# An antibody Fv against a Campylobacter beta-lactamase

The starting design is an antibody Fv that sits across the helices and an adjoining loop of a Campylobacter beta-lactamase, possibly just one domain of the enzyme. The structures and binding effects described here are plausible, but all are computed and none is measured.

Target sequence: MRAVSRGEWANAVQYFTAACYNYNDNEAGSCKELGVIYEYGKGGAGPQRVKKNDALSKQAYAQCCKKSGGLMRECCKKVGK

Starting design: VH: QVQLVQSGGGLVKPGGSLRLSCAASGFTVSDAYMSWIRQAPGKGLEWVSDISPYSGTTEYADFVKGRLTISRDNVKNSMYLHMNSLRVEDTAVYYCARFRTDSVVWGQGTLVTVSA VL: EIVMTQSPGTLSLSPGETATLSCRASQMVFSLLIAWYQQRRGQAPRLLIYGGSKRATDTPDRFRGSGSGTDFILTISRLEPEDFAVYYCQYDLTSGFTFGQGTKLEIK

Predicted starting complex, target first:
Amino acid sequence: MRAVSRGEWANAVQYFTAACYNYNDNEAGSCKELGVIYEYGKGGAGPQRVKKNDALSKQAYAQCCKKSGGLMRECCKKVGK
Amino acid sequence: QVQLVQSGGGLVKPGGSLRLSCAASGFTVSDAYMSWIRQAPGKGLEWVSDISPYSGTTEYADFVKGRLTISRDNVKNSMYLHMNSLRVEDTAVYYCARFRTDSVVWGQGTLVTVSA
Amino acid sequence: EIVMTQSPGTLSLSPGETATLSCRASQMVFSLLIAWYQQRRGQAPRLLIYGGSKRATDTPDRFRGSGSGTDFILTISRLEPEDFAVYYCQYDLTSGFTFGQGTKLEIK
Repeated sequence: MRAVSRGEWANAVQYFTAACYNYNDNEAGSCKELGVIYEYGKGGAGPQRVKKNDALSKQAYAQCCKKSGGLMRECCKKVGK
Repeated sequence: QVQLVQSGGGLVKPGGSLRLSCAASGFTVSDAYMSWIRQAPGKGLEWVSDISPYSGTTEYADFVKGRLTISRDNVKNSMYLHMNSLRVEDTAVYYCARFRTDSVVWGQGTLVTVSA
Repeated sequence: EIVMTQSPGTLSLSPGETATLSCRASQMVFSLLIAWYQQRRGQAPRLLIYGGSKRATDTPDRFRGSGSGTDFILTISRLEPEDFAVYYCQYDLTSGFTFGQGTKLEIK
């Protein structure tokens, strides 16, 4: 999470994507962070910019909902569950 | 050493039932993301179902919902595909697989033939 | 929901040539979740590329994955006889895995 603290949003996205889709655990928090980043966009016009992307945001929130077993309601609501 | 050994296939008439088995060694089945993937003769790979580690959340392809059920047994360290109401189009080699971010372990494949 | 479309359906080449296999997603996808599989006749599939471009264990360096957005490419340089097989792209969906329909790489 050091990348987010330093405003390194593109690096943070790579970290959160790898963590969210890590088949070896049930950690869903990274999926939520990834969903938020793509829902709003981050980093302005800088080299670490991540543009808003509704398609990727919904994919991340869906993974959050699934990986949490339905318990992260904020994620599940984002995808109509 | 990680290994998946399959059994339980065969020939069955339409409407029939089978249970496919996938015995795991070298890892605990409930700690892994496990899937069933099938391949009809001469056709491509088609995802069937998966079961998530720990929670055991299941997902199914649209074409199999209501007829096929994935389960696992932690005592026998095995995964199963319970097949009911089988149709001719279900004829395929069925693979069990353990998916990790950087690797996939496949079972050897089990042929299911649905024929009148 | 997301469809992975591979092209061409069949590619006929000779050993030593370079193969370029395409995979197109029906919408934007996470490139880190693109994987490529090889399937030789009579065998289970084998993971070649994960994370869009990372080679799996024992994948020769002549296999290269690339692409982003909706368009992904597997490039196989200096084709060897054992490379003539079927290749599938895959995307990891929350609702399961989506495979492309495959590209058959056959010897000319």

Binder residues carry H: or L: for the heavy or light chain, and target residues have no prefix. Numbering runs sequentially along each chain.

The light chain supplies most of the contacts. CDR-L1 lays L:F30 on a largely hydrophobic helical patch, while CDR-L3 reaches the helix bearing Q59, Q63 and K66, as well as the loop residue Y23. From the heavy chain, H:Y33 leans on Y23 and hydrogen bonds to K66, which also forms a salt bridge with H:D50. Each mutant makes a single replacement in the best design so far.

## The Q59 helix and the tyrosines Y21 and Y23

The first mutant is L:T94P, in CDR-L3. The threonine rests against A62, Q63 and K66, and hydrogen bonds to both the side chain and backbone of Q63. The replacement is predicted to leave affinity as it is, so the starting design stays. Proline keeps the packing and a backbone hydrogen bond to K66 but gives up the bonds to Q63, suggesting that fit matters more here than the hydroxyl.

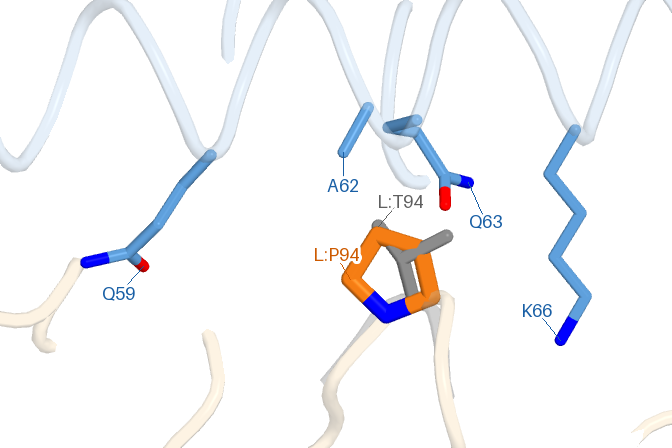
L:T94P beside Q59, A62, Q63 and K66, with the old side chain gray, the new one orange and target residues blue. These views use one predicted model apiece and draw its polar contacts as dashes; only those that persist from model to model count as bonds in the text.

L:L33D changes a CDR-L1 leucine that lies against Y21. This mutant's predicted engagement with the target fades sharply, and it cannot be placed reliably. Aspartate is short and charged, so it probably pays to shed water without restoring the nonpolar contact with the ring.

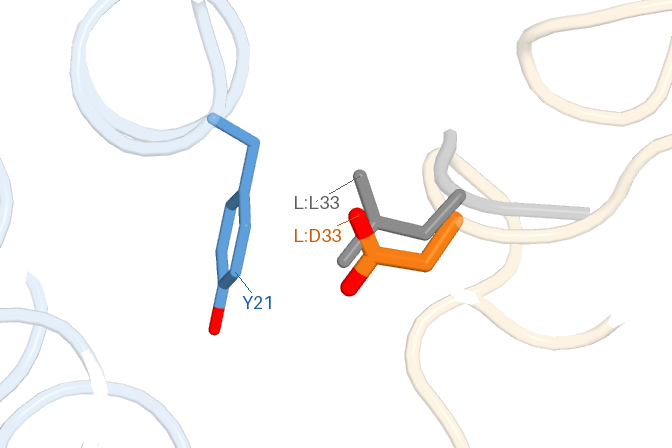
L:L33D near Y21, with the mutant laid onto the earlier design's pose.

L:Y91H replaces the CDR-L3 tyrosine that hydrogen bonds to Q59. It seems to diminish predicted affinity, and no dependable binding arrangement emerges. Histidine can form hydrogen bonds too, but its shorter side chain may not reach the glutamine.

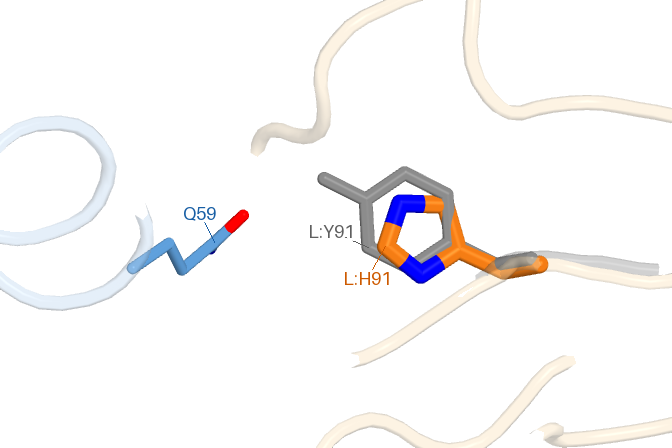
L:Y91H with the target's Q59.

H:F99M alters a CDR-H3 phenylalanine that only grazes Y23. The resulting binder is expected to be on par with the best design so far, and the replacement is not kept. Methionine makes similarly faint contact, so another sizeable nonpolar group appears adequate. The salt bridge between H:D50 and K66 disappears, with no evident net cost.

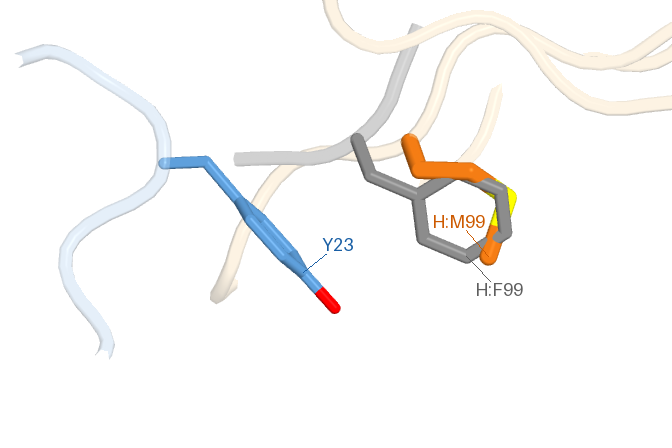
H:F99M with the target's Y23.

L:Y91F removes just the hydroxyl from the tyrosine that bonds to Q59. Predicted affinity is lower than for the best design so far, and the placement is again uncertain. Since the ring remains, the likely explanation is the missing hydrogen bond. Together with the histidine result, this points to a need for a polar group at tyrosine's reach.

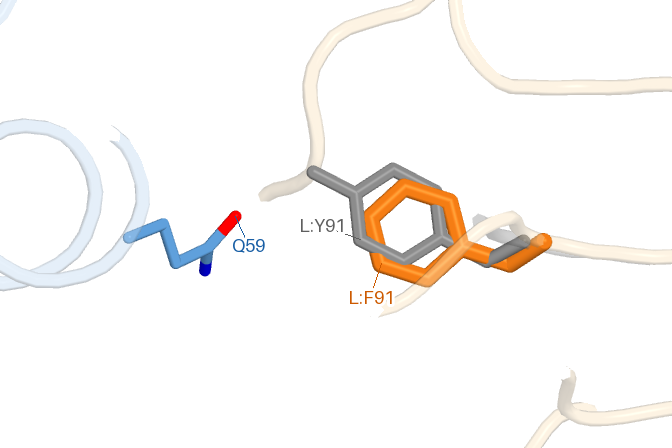
L:Y91F with the target's Q59.

## CDR-L1 on the helical face

L:F30Y adds a hydroxyl to the ring that nestles among T17, Y21, L34, Y38 and L56. Computed affinity is essentially unchanged, and phenylalanine stays. Tyrosine retains those neighbours, touches Q59 and hydrogen bonds to the backbone of L56, while H:T101 gains a bond to the backbone of Y23. The new bonds may only repay the cost of taking the hydroxyl out of water.

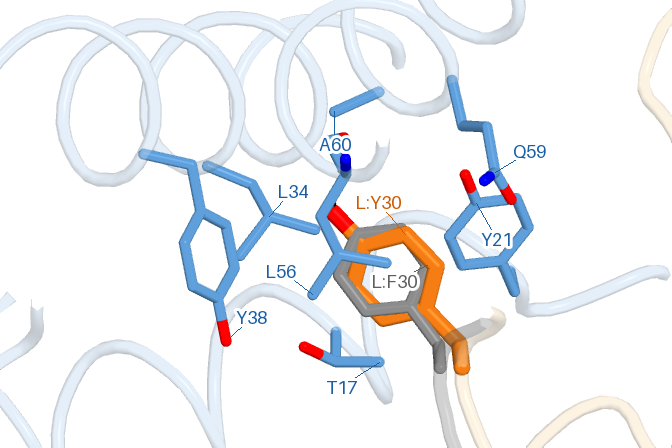
L:F30Y among T17, Y21, L34, Y38, L56, Q59 and A60.

L:L33M puts a more flexible side chain in place of the leucine against Y21. Predicted engagement holds steady, so this is not carried forward. Methionine touches both Y21 and Y23, H:T101 bonds to N22 and the backbone of Y23, and L:F30 reaches Q59. Staying nonpolar seems enough to preserve the fit, though the extra contacts bring no clear benefit.

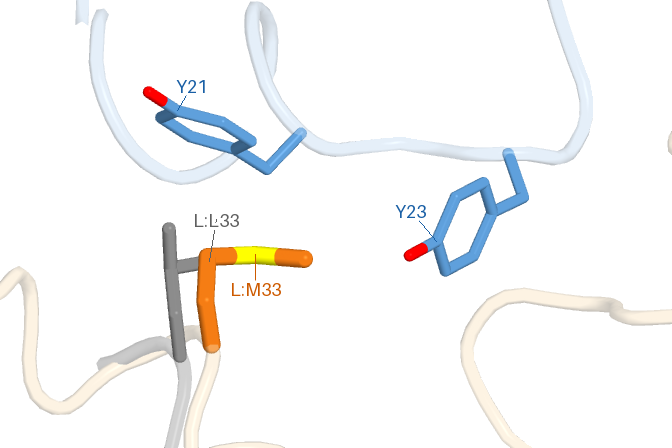
L:L33M with Y21 and Y23.

L:L33W swaps that same leucine on Y21 for a large aromatic residue. It appears to enhance predicted affinity, and this mutant becomes the best design so far. The indole contacts C20, Y21 and Q63 and hydrogen bonds to the backbone of T17. Tryptophan probably suits the site because it offers a broad nonpolar surface together with a ring NH, which leucine and methionine lack.

The surroundings adjust as well. H:T101 now meets Y21, and the framework residue L:I2 meets Q59. L:F30 loses contact with Y21, and L:T94 loses its hydrogen bonds to Q63.

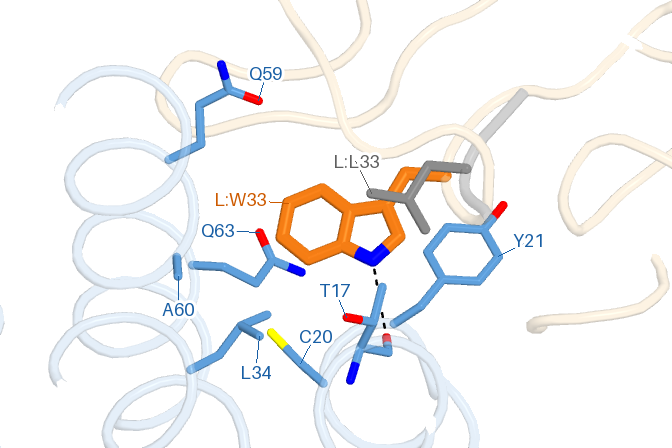
L:L33W among T17, C20, Y21, L34, Q59, A60 and Q63.

## From the N24 loop to the helices

H:R100T shortens a CDR-H3 arginine that, in the design carrying L:W33, hydrogen bonds to N24. The mutant is predicted to be a far poorer binder and has no well-defined position on the target. Threonine lacks both arginine's reach and its charge, and either loss could be responsible.

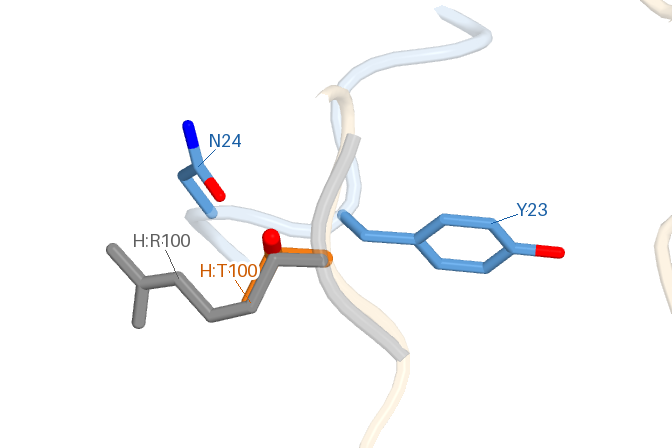
H:R100T near Y23 and N24, with the mutant laid onto the earlier design's pose.

L:F30Y is now made alongside L:W33, where the phenylalanine contacts T17, L34, Y38, L56 and A60. Computed affinity is far lower than for the best design so far, and the modelled complex is unreliable. The same replacement is neutral alongside L:L33, so the tryptophan may have shifted the ring into a position with no room for a hydroxyl.

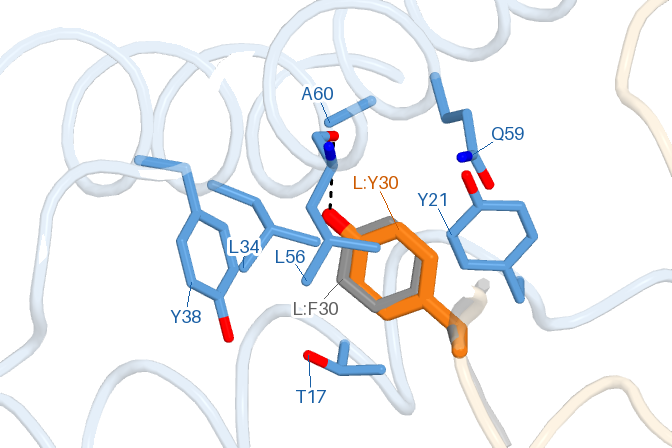
L:F30Y with T17, Y21, L34, Y38, L56, Q59 and A60.

L:Y91R puts a long, charged side chain in place of the tyrosine bonded to Q59. It is predicted to weaken affinity greatly, leaving no trustworthy pose. Arginine has length and hydrogen-bond donors, so those alone appear insufficient. The site seems to favor a hydroxyl held in place by a rigid ring, which none of the three substitutes provides.

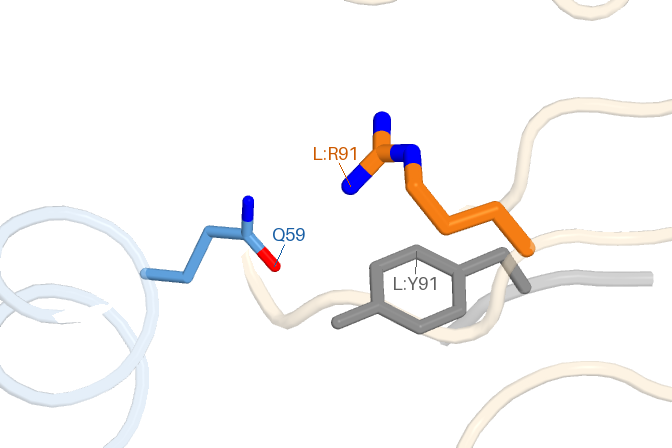
L:Y91R with the target's Q59.

L:T94P is also made alongside L:W33, where the threonine touches only A62. Predicted engagement intensifies, and the mutant, carrying L:W33 and L:P94, becomes the best design so far. Proline lies against A62, Q63 and K66. In the starting design it costs the hydrogen bonds to Q63, but here those are already gone, so the wider packing is probably a net gain. Its ring may also steady CDR-L3.

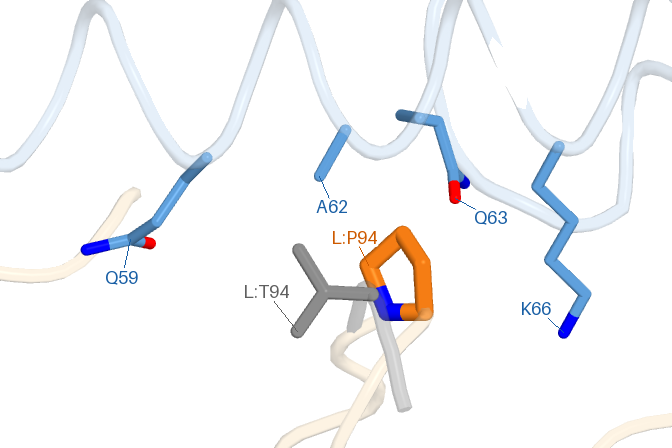
L:T94P beside Q59, A62, Q63 and K66.

## CDR-H3 beside Y21 and Y23

H:R100E reverses the charge of the arginine, which now merely brushes Y23. It seems to diminish predicted affinity severely, and no convincing pose is found. So faint a contact does not explain the loss. Since threonine also fares badly, arginine may support the loop's shape or contribute a useful positive charge.

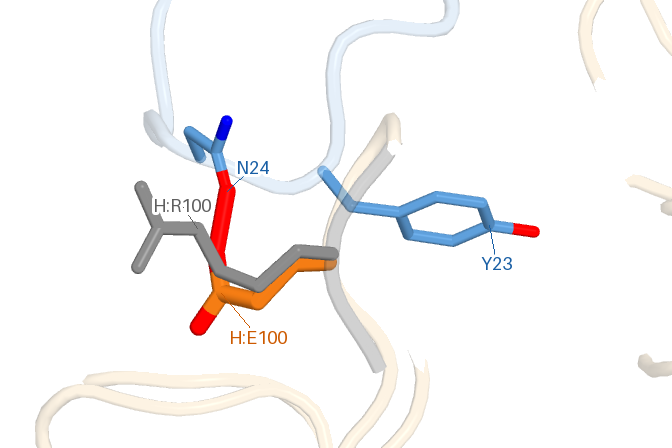
H:R100E with Y23 and N24.

H:F99Q replaces the phenylalanine, which in this design sits properly against Y23. The mutant is expected to bind far more poorly than the best design so far, and its placement is unresolved. Glutamine is close in size to the tolerated methionine but polar, which suggests a need for nonpolar bulk. The comparison is imperfect, because the two are made in different backgrounds.

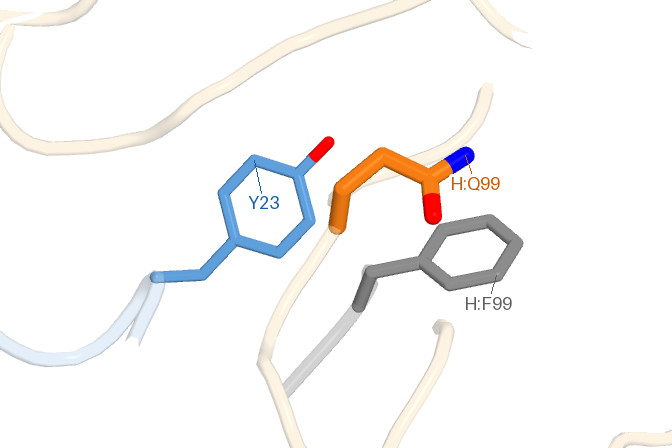
H:F99Q with the target's Y23.

H:T101E changes the threonine that rests on Y21. Predicted affinity is much lower, with no secure fit to the target. A longer, negatively charged side chain probably sits badly against the aromatic ring, much as aspartate appears to at L:33.

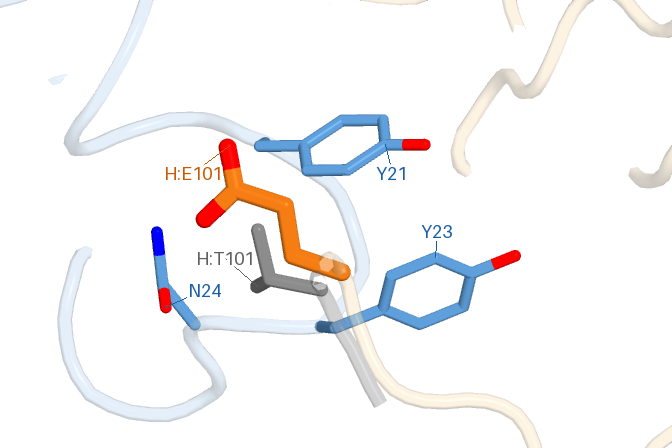
H:T101E near Y21, Y23 and N24, with the mutant laid onto the earlier design's pose.

## The light chain around Y21

L:D92R reverses the charge of a CDR-L3 aspartate that touches and hydrogen bonds to N22 and Y23. It is predicted to improve affinity and joins L:W33 and L:P94 in the best design so far. Arginine lies against Y21 and Y23 and hydrogen bonds to both. Its reach and flat, positive guanidinium group plausibly suit these electron-rich rings.

Elsewhere, H:E59 gains a salt bridge to K81 and L:Y91 settles against Q59, while H:Y33 lets go of N22 and H:P53 of D25. Some of the benefit may come from this resettling.

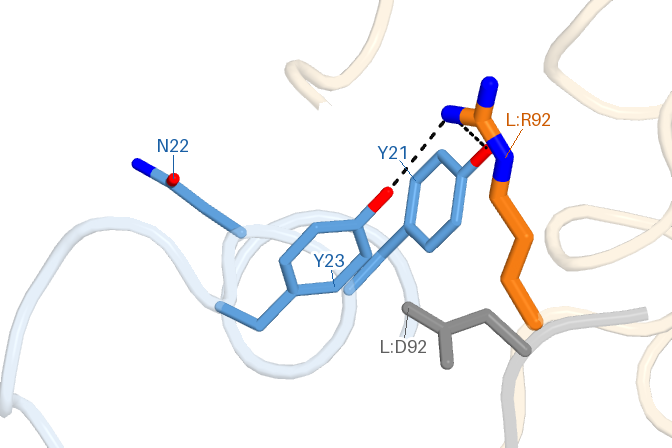
L:D92R with Y21, N22 and Y23.

L:G51D adds a side chain to a CDR-L2 glycine that scarcely meets Y21. Predicted engagement fades sharply, and the replacement is dropped. The aspartate finds no lasting partner on the target. H:Y33 loses its hydrogen bond to K66, H:E59 its packing against K66, and H:T101 its contact with Y21. New contacts from H:Y54 to N26, H:R100 to N24 and H:T101 to the backbone of Y23 apparently do not compensate. The effect looks indirect, perhaps because the added bulk or charge disturbs neighbouring loops.

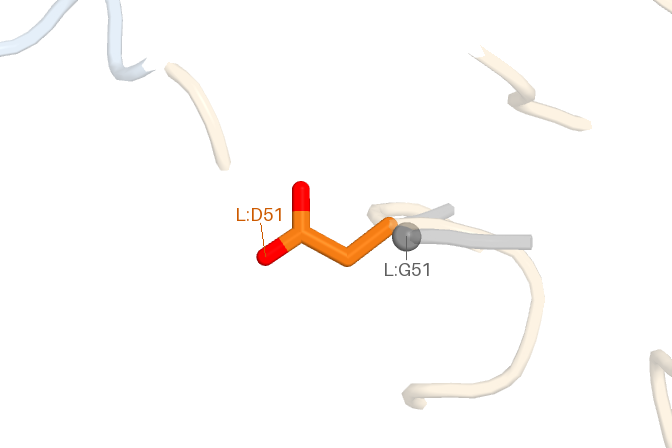
L:G51D, with no target residue close enough to be drawn.

## The resulting interface

The best design overall carries L:L33W, L:D92R and L:T94P, with the heavy chain unchanged. It is predicted to bind far better than the start, although confidence in the modelled interface is only moderate.

Final design: VH: QVQLVQSGGGLVKPGGSLRLSCAASGFTVSDAYMSWIRQAPGKGLEWVSDISPYSGTTEYADFVKGRLTISRDNVKNSMYLHMNSLRVEDTAVYYCARFRTDSVVWGQGTLVTVSA VL: EIVMTQSPGTLSLSPGETATLSCRASQMVFSLWIAWYQQRRGQAPRLLIYGGSKRATDTPDRFRGSGSGTDFILTISRLEPEDFAVYYCQYRLPSGFTFGQGTKLEIK

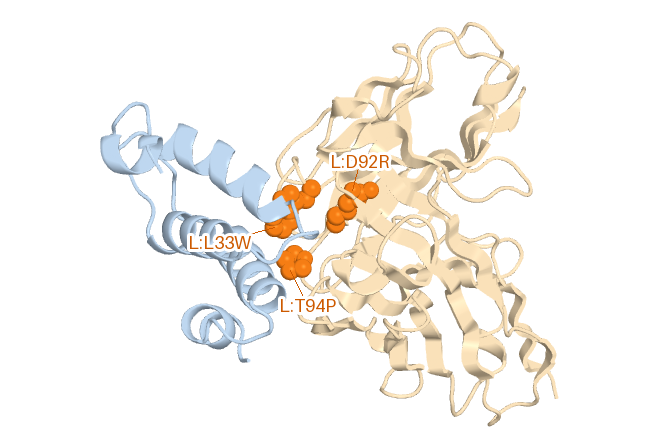
The whole final complex, with the target pale blue, the binder pale orange and the side chains that differ from the start as orange spheres.

## What the target wants

On the helical face, the predictions favor tryptophan at L:33, covering C20, Y21 and Q63 and bonding to the backbone of T17. With it in place, they favor phenylalanine at L:30 against L34, Y38 and L56, and proline at L:94 against A62 and Q63. Preferences at both positions depend on that tryptophan. Q59 is best served by the ring and hydroxyl of tyrosine at L:91.

Around Y21 and Y23, the predictions favor arginine at L:92, nonpolar bulk at H:99, and keeping arginine at H:100, threonine at H:101 and glycine at L:51. H:Y33, H:D50 and H:E59 offer polar and acidic partners to K66, and H:E59 also to K81, though none of these is tested by replacement.

The clearest thing to avoid is negative charge near Y21 and Y23. Aspartate at L:33 or L:51 and glutamate at H:100 or H:101 all lower predicted affinity sharply, while trading the aspartate at L:92 for arginine raises it.